# Mutational analysis of a minibinder against ferrous iron transport protein A

The target is ferrous iron transport protein A (FeoA) from Eubacteriales, a small protein associated with bacterial iron uptake.

Target sequence: MPCGYVFCPVIYINEKEKDFMCLETFDLSHLPIGCRGTIVAINASGMEKNRFIDLGLAPSQSIKSLFRSPAKNPTAYEVMGAVFALRSEDAEKIIVRSESQS

Starting binder, 78 residues: QRFDIDFPDGLSDDDKEFVIKMVKYKLKRMPPDSKADIYFAKDMGFVAVYPASKGFSLSKLKNDEEVDKGNFRIYYLQ

Predicted starting complex, target first:
């Protein structure tokens, strides 16, 4: 499924490089399959937050939603060349902004 | 292609099939004869698959059992 920049209202920063910034944030469980987002926050604390960060789920990282199980839980994501299965209750703790296609 | 993955206890057949789909996705996007590291996170109930030779480093992961299964190395995280 293609992911276009029409999913989120954007402002462009550099039209020649097609560099856009999405203004809205939402939790990772709402990132559509095939779309990329940039992690902006982790709504967890203590050991749970440290485990997310240790696995590469940290602010500024690009994450892609790949496919969902037939039961709609878990969903597979790709970060830094690794593939993760996260359940919705964990994905809801990760806040993202949609990325522009480049 | 068939996989002989040594799954941790407690995974449903659907979960196992989902992990197999993750592994197939990753290997398909890697060079032929590539190896992958598979991490089962016990206390978080999820799985991570990394390319063994080009990997993201999980240098801060807890020590746990390693199992070599040909094209896979399997790690069980606390």
């Amino acid at each position: 499924m293609p992911c276009g920049y029409v999913f989120c209202p954007v402002i462009y920063i550099n039209e020649k490089e097609k560099d856009f910034m999405c203004l809205e944030t939402f939790d990772l469980s709402h990132l559509p399959i095939g779309c990329r987002g940039t992690i902006v926050a982790i709504n967890a604390s203590g050991m749970e937050k440290n485990r997310f960060i240790d696995l590469g789920l940290a602010p500024s990282q690009s994450i892609k939603s790949l496919f969902r199980s037939p039961a709609k839980n878990p969903t597979a994501y790709e970060v830094m060349g690794a593939v993760f299965a996260l359940r919705s209750e964990d994905a809801e703790k990760i806040i993202v902004r949609s990325e522009s296609q480049s | 292609q068939r996989f002989d993955i040594d799954f941790p206890d407690g995974l449903s057949d659907d979960d196992k099939e989902f992990v197999i789909k993750m592994v197939k996705y990753k290997l398909k996007r890697m060079p032929p004869d590539s190896k992958a590291d598979i991490y089962f996170a016990k206390d978080m109930g999820f799985v991570a698959v990394y390319p063994a030779s080009k990997g993201f480093s999980l240098s801060k992961l807890k020590n746990d059992e390693e199992v070599d299964k040909g094209n896979f190395r399997i790690y069980y995280l606390q």

The site combines a helical patch on the target (Arg51, Phe52, Leu55) with a strand surface (Leu66 to Arg68, Ala76, Glu78, Ala82 to Leu86) and adjoining loops. The binder lays its first helix across this surface and pairs its second strand with the target's Val83 and Ala85.

All structures and effects described here are computed predictions, and none has been measured. Each variant is compared with the parent, the best design up to that point.

## 1. Phe18Tyr, Gly45Ala, Gln78Leu

If you make Phe18Tyr, Gly45Ala and Gln78Leu, predicted binding falls sharply. The parent's Phe18 nestles among the target's Phe67 to Ser69, Pro74 to Ala76 and Ala85, while binder positions 45 and 78 only graze the target. An added hydroxyl may fit this pocket poorly, but the variant has no reliable modelled complex to show it. The parent stays.

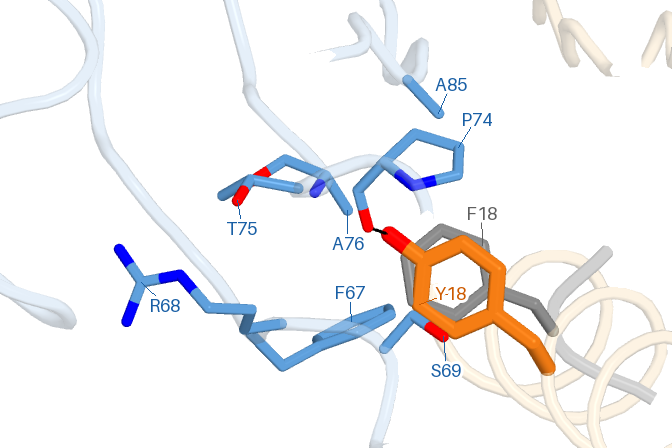
Phe18Tyr among target residues including Phe67, Pro74 and Ala85, with the old side chain gray, the new one orange and the target blue. Only one of the repeated predictions is pictured each time, with dashes for its possible hydrogen bonds; the description keeps to bonds found in a majority of the models.

## 2. Tyr25Val, Asp43Trp, Phe46Tyr, Tyr50Ile

The predicted effect of Tyr25Val, Asp43Trp, Phe46Tyr and Tyr50Ile is weaker binding. Binder Trp43 trades a salt bridge with target Arg51 for packing on that helix. Meanwhile, binder position 46 leaves the target's Leu55 and Phe84, position 50 loses its hydrogen bond to the Leu55 backbone, and Val25 retains only target Phe67. The losses seem to outweigh the new packing, and the parent stays.

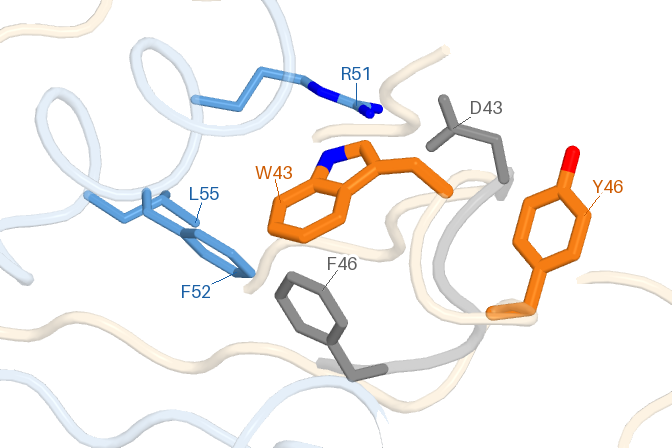
Phe46Tyr and Asp43Trp near target Arg51, Phe52 and Leu55, with the old binder overlaid on the new pose.

## 3. Lys21Phe, Asp43Glu

With Lys21Phe and Asp43Glu, predicted binding weakens greatly. In the parent, Lys21 lies against target Phe67 and Asp43 pairs with target Arg51. Glutamate keeps the charge, so the rigid ring at position 21 is perhaps the likelier cause, but no dependable pose emerges to check this. Neither mutation is kept.

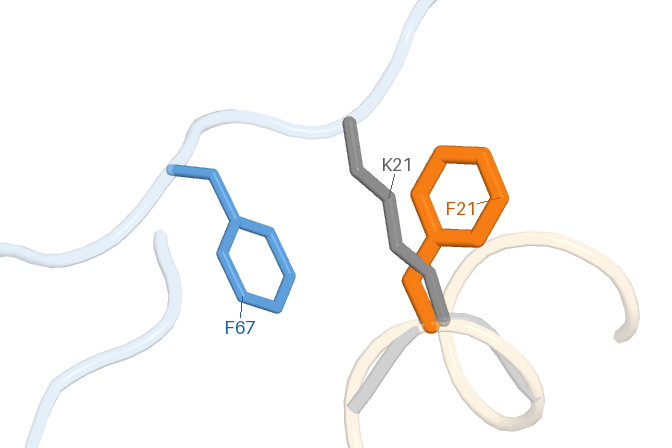
Lys21Phe beside target Phe67.

## 4. Ala41Phe, Phe46Met, Asp64Arg

Ala41Phe, Phe46Met and Asp64Arg, applied together, yield a binder predicted to be tighter. Binder Phe41 reaches target Leu55, which alanine did not, and the flexible Met46 keeps Leu55 while exchanging target Phe84 for Leu86. Binder Arg64 makes no steady contact, but Tyr25 gains a hydrogen bond to target Glu78. Fuller hydrophobic cover of Leu55 plausibly contributes. This variant becomes the parent.

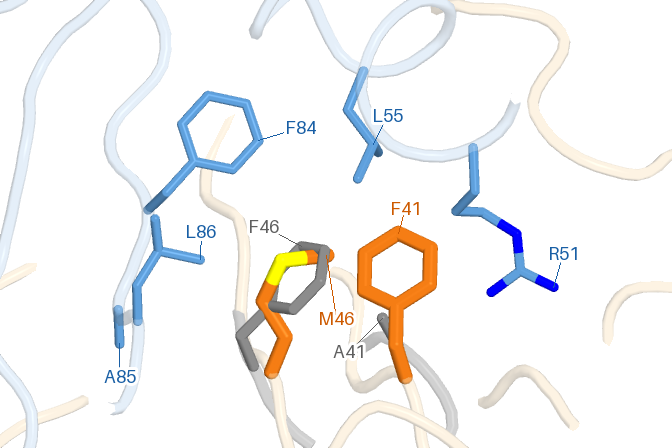
Phe46Met and Ala41Phe near target Leu55, Phe84 and Leu86.

## 5. Phe18Tyr, Met44Trp

The Phe18Tyr and Met44Trp changes are predicted to hurt binding badly. The parent's Phe18 occupies its pocket and Met44 rests on target Arg51 and Phe52, whereas the variant cannot be placed with confidence. Sharing Tyr18 with variant 1 strengthens the suspicion that the pocket disfavors a hydroxyl. The parent stays.

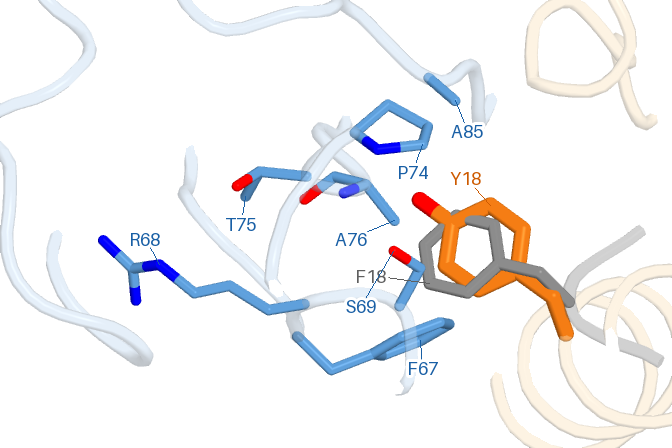
Phe18Tyr surrounded by target residues including Phe67, Ser69, Pro74 and Ala85.

## 6. Met44Trp, Gly45Trp, Val49Ile

With Met44Trp, Gly45Trp and Val49Ile, the binder is expected to bind about as before. Binder Trp44 covers target Arg51 and Phe52 as methionine did, Trp45 only brushes the surface, and Ile49 preserves the backbone bond to target Val83. Tolerance of Trp44 here points further to Tyr18 in variant 5. The parent stays.

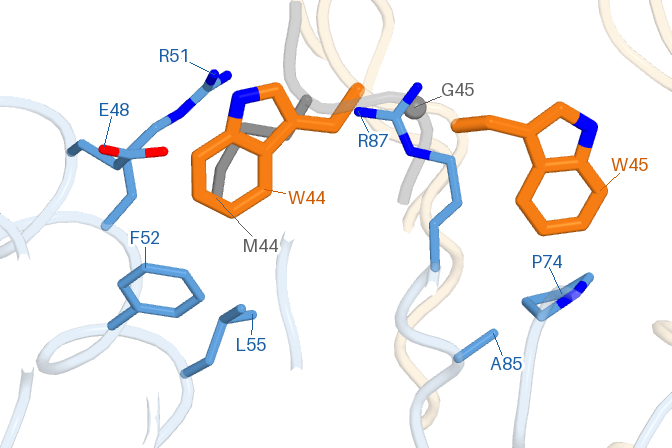
Met44Trp and Gly45Trp near target Arg51, Phe52, Pro74 and Arg87.

## 7. Lys21Arg, Val49Ile

If you make Lys21Arg and Val49Ile, predicted binding goes up. Binder Arg21 still lies on target Phe67, and its guanidinium can now hydrogen-bond to the backbone of target Arg68. Binder Ile49 maintains strand pairing with target Val83, although Lys26 stops packing there. Arginine is the more suggestive contributor, since Ile49 also appeared in the neutral variant 6, but neither is isolated. Both enter the new parent.

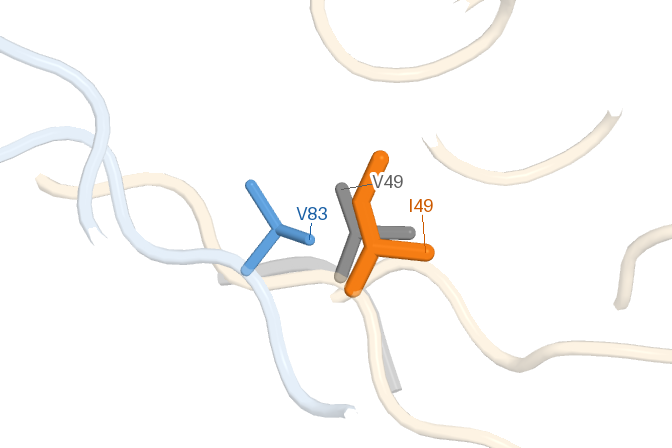
Val49Ile beside target Val83.

## 8. Met22Leu, Val47Thr

The predicted effect of Met22Leu and Val47Thr is binding that is neither stronger nor weaker. Binder Leu22 loses target Phe67 but still covers Val83 to Ala85. Binder Thr47 keeps the bond to target Ala85, which runs through the backbone and needs no particular side chain. Small gains and losses elsewhere appear to cancel, and the parent stays.

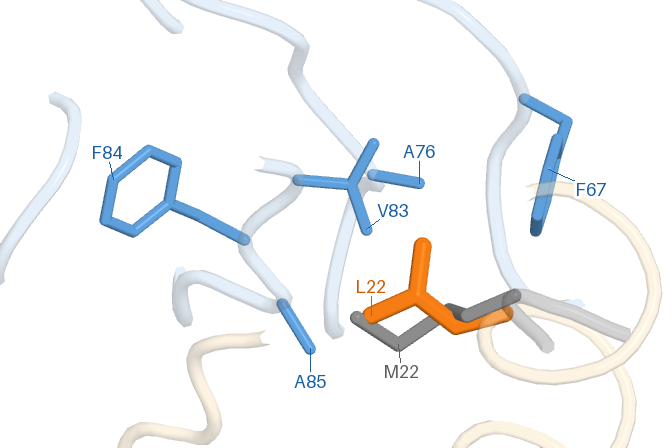
Met22Leu near target Phe67, Val83, Phe84 and Ala85.

## 9. Arg21Glu, Lys26Ala, Phe41Asn

With Arg21Glu, Lys26Ala and Phe41Asn, modelled binding weakens greatly. Binder positions 21 and 26 lose their hydrogen bonds to the backbone of target Arg68 and Gly81, respectively, and the small, polar Asn41 abandons target Leu55. A new salt bridge from binder Arg29 to target Glu78 apparently cannot compensate. The parent stays.

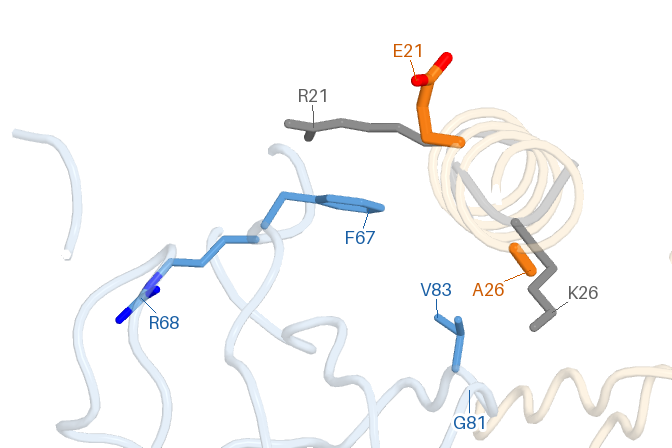
Arg21Glu and Lys26Ala near target Phe67, Arg68, Gly81 and Val83.

## 10. Asp15Pro, Arg21Gln, Phe41Met, Ala48Lys

Asp15Pro, Arg21Gln, Phe41Met and Ala48Lys, applied together, yield a binder predicted to be much looser. Binder Met41 leaves target Leu55, and Gln21 lacks the bond to target Arg68. Binder Lys48 puts a long, charged chain against the nonpolar target Ala82 and Phe84, perhaps displacing binder Tyr50, which loses Phe84 and its hydrogen bond. Proline may also strain the binder's helix. None is kept.

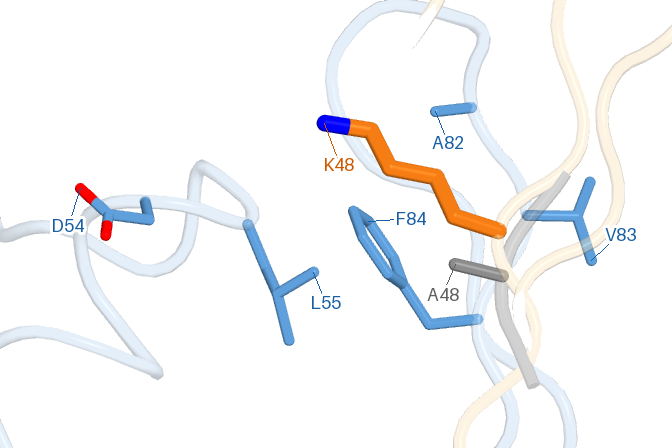
Ala48Lys near target Leu55, Ala82 and Phe84.

## 11. Tyr25Phe, Phe41Leu, Pro51Leu

The Tyr25Phe, Phe41Leu and Pro51Leu changes are expected to hurt binding substantially. Without a hydroxyl, binder Phe25 loses target Glu78 while keeping Leu66 and Phe67. Binder Leu41 still touches target Leu55, but binder position 51 leaves target Gly81. These modest changes do not fully explain so large a drop. The parent stays.

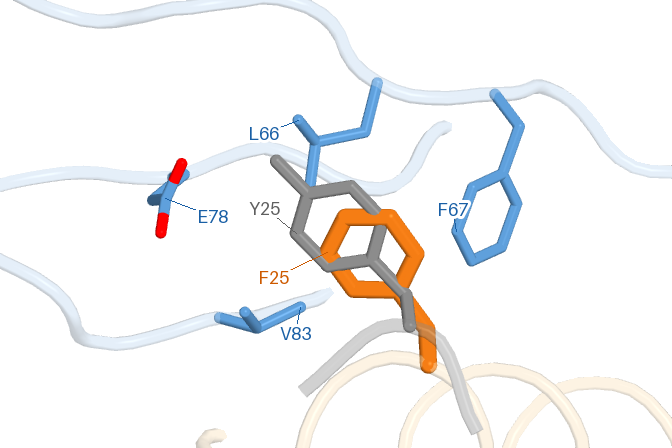
Tyr25Phe near target Leu66, Phe67, Glu78 and Val83.

## 12. Phe18Ile, Tyr25Val, Leu58Asn

With Phe18Ile, Tyr25Val and Leu58Asn, the binder is predicted to bind much as before. Binder Ile18 fills much of the pocket, missing target Arg68 and Ala85, while Val25 retains only target Phe67 and Asn58 has no steady contact. New hydrogen bonds from binder Asp14 to target Ser69 and Ala71 may offset the losses. Neither aromatic ring seems indispensable, but the parent stays.

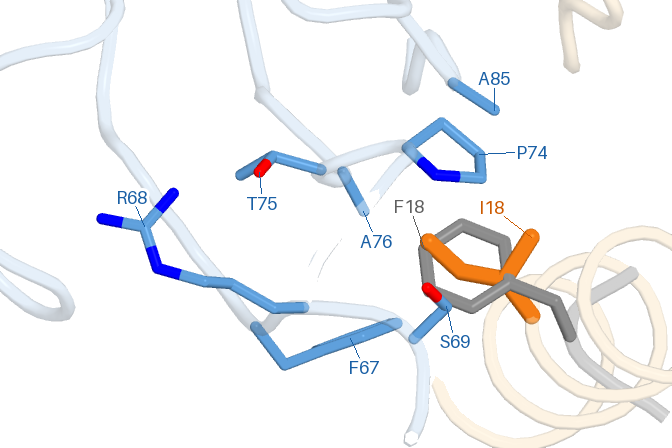
Phe18Ile among target residues including Phe67, Ser69, Pro74 and Ala76.

## 13. Asp15Glu, Ile49Met, Tyr50Met

If you make Asp15Glu, Ile49Met and Tyr50Met, predicted binding goes down. Binder Glu15 forms a salt bridge with target Arg87, and Met49 preserves strand pairing. Binder Met50 touches target Leu55 and Ala82 but gives up Phe84 and the hydrogen bond to Leu55. As in variant 2, losing this ring may be costly. The parent stays.

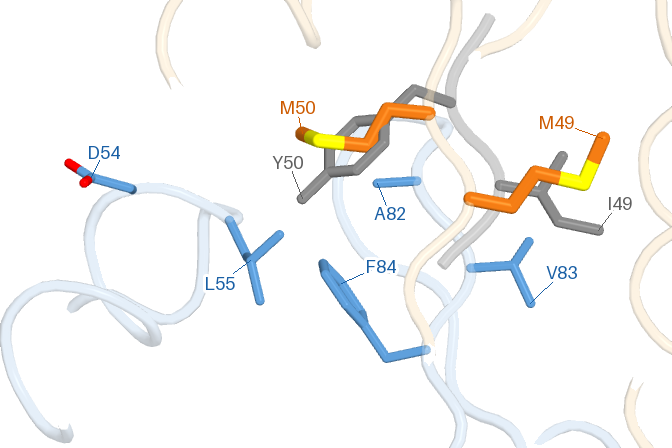
Tyr50Met and Ile49Met near target Leu55, Ala82, Val83 and Phe84.

## 14. Phe18Val, Tyr25Ile, Asp43Lys

The expected effect of Phe18Val, Tyr25Ile and Asp43Lys is far weaker binding. Binder Val18 reaches only target Phe67, Ser69 and Pro74, Ile25 keeps just Phe67, and Lys43 loses the salt bridge to target Arg51. Compared with isoleucine in variant 12, valine may leave the pocket too empty, this time without help from binder Asp14. The parent stays.

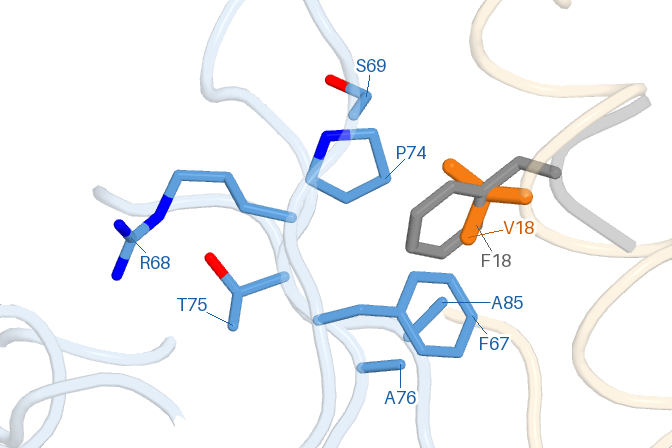
Phe18Val among target residues including Phe67, Ser69, Pro74 and Ala76.

## 15. Lys26Val, Asp43Arg, Ile49Leu, Tyr50Gly

With Lys26Val, Asp43Arg, Ile49Leu and Tyr50Gly, computed binding weakens. Binder Val26 packs on target Val83 and Leu49 maintains strand pairing. However, binder Gly50 has no side chain to cover target Ala82 and Phe84, and Arg43 brings positive charge close to target Arg51. Either could contribute, and the parent stays.

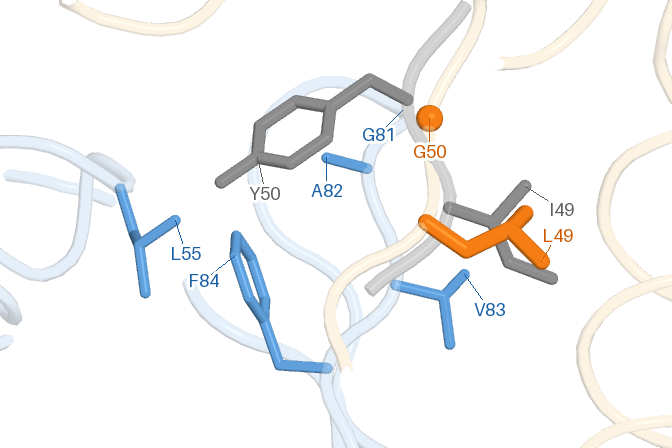
Tyr50Gly and Ile49Leu near target Leu55, Ala82, Val83 and Phe84.

## 16. Val23Ala, Lys26Leu, Ile49Val, Ser59Glu

Val23Ala, Lys26Leu, Ile49Val and Ser59Glu, applied together, yield a binder predicted to roughly match the parent. Binder Leu26 swaps a hydrogen bond to target Gly81 for packing on Val83, apparently an even trade. Binder Val49 keeps its backbone bond, and positions 23 and 59 make no steady contact. The parent stays.

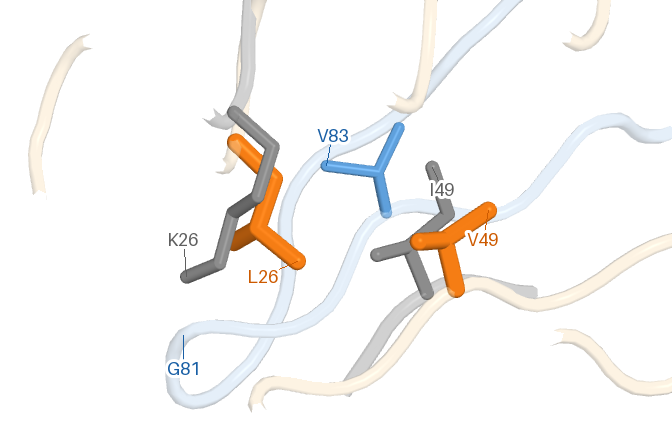
Ile49Val and Lys26Leu near target Gly81 and Val83.

## 17. Met22Ser, Lys26Met, Asp43Lys, Tyr50Phe

The Met22Ser, Lys26Met, Asp43Lys and Tyr50Phe changes are predicted to help binding. Binder Phe50 replaces the hydrogen bond to target Leu55 with packing, while retaining Ala82 and Phe84. Binder Met26 and Ile49 now pack on target Val83, and Phe41 and Gln78 engage target Arg51. These gains seem to outweigh the diminished contact of binder Ser22 and the salt bridge lost at position 43, though no mutation is isolated. All are carried forward.

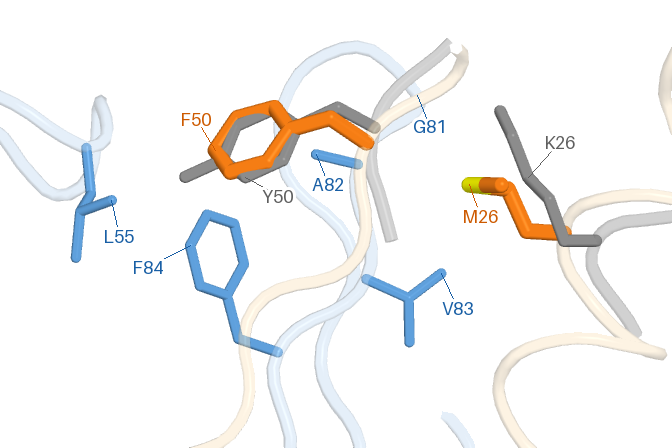
Tyr50Phe and Lys26Met near target Leu55, Ala82, Val83 and Phe84.

## What the predictions favor

Variant 17 is the best design overall, with a confidently modelled interface and predicted binding far better than at the start.

Final binder: QRFDIDFPDGLSDDDKEFVIRSVKYMLKRMPPDSKADIYFFKKMGMVAIFPASKGFSLSKLKNREEVDKGNFRIYYLQ

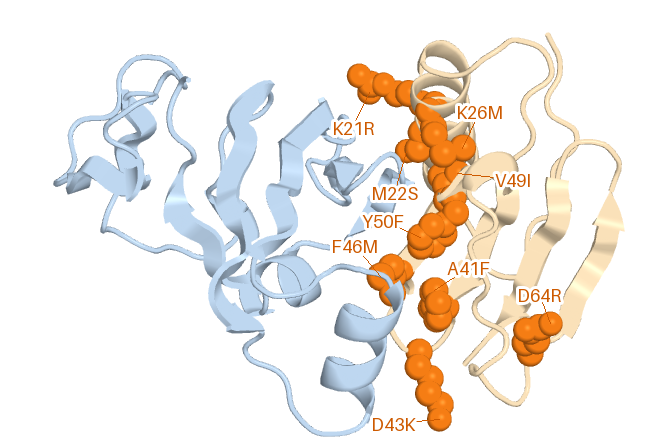
The final complex, with the target pale blue, the binder pale orange and side chains that differ from the start as orange spheres.

The predictions favor a largely hydrophobic interface built around backbone pairing of binder positions 47 and 49 with target Ala85 and Val83. Binder position 18 suits phenylalanine in the pocket by target Phe67 and Pro74, with isoleucine tolerated in one combination. The target's Leu55 and Phe84 region is best covered by binder Phe41, Met46, a small Ala48 and an aromatic ring at 50.

On the binder's helix, the favored set is Arg21 against target Phe67, Tyr25 bonding to target Glu78 and Met26 on target Val83. Binder positions 22, 44 and 45 accept varied sizes, and the best design does without both the salt bridge to target Arg51 and the hydrogen bond to target Arg68.

The substitutions to avoid, all inferred from combined mutations, are tyrosine or valine at binder position 18, phenylalanine, glutamate or glutamine at 21, replacement of Phe41, lysine at 48, and loss of the ring at 50.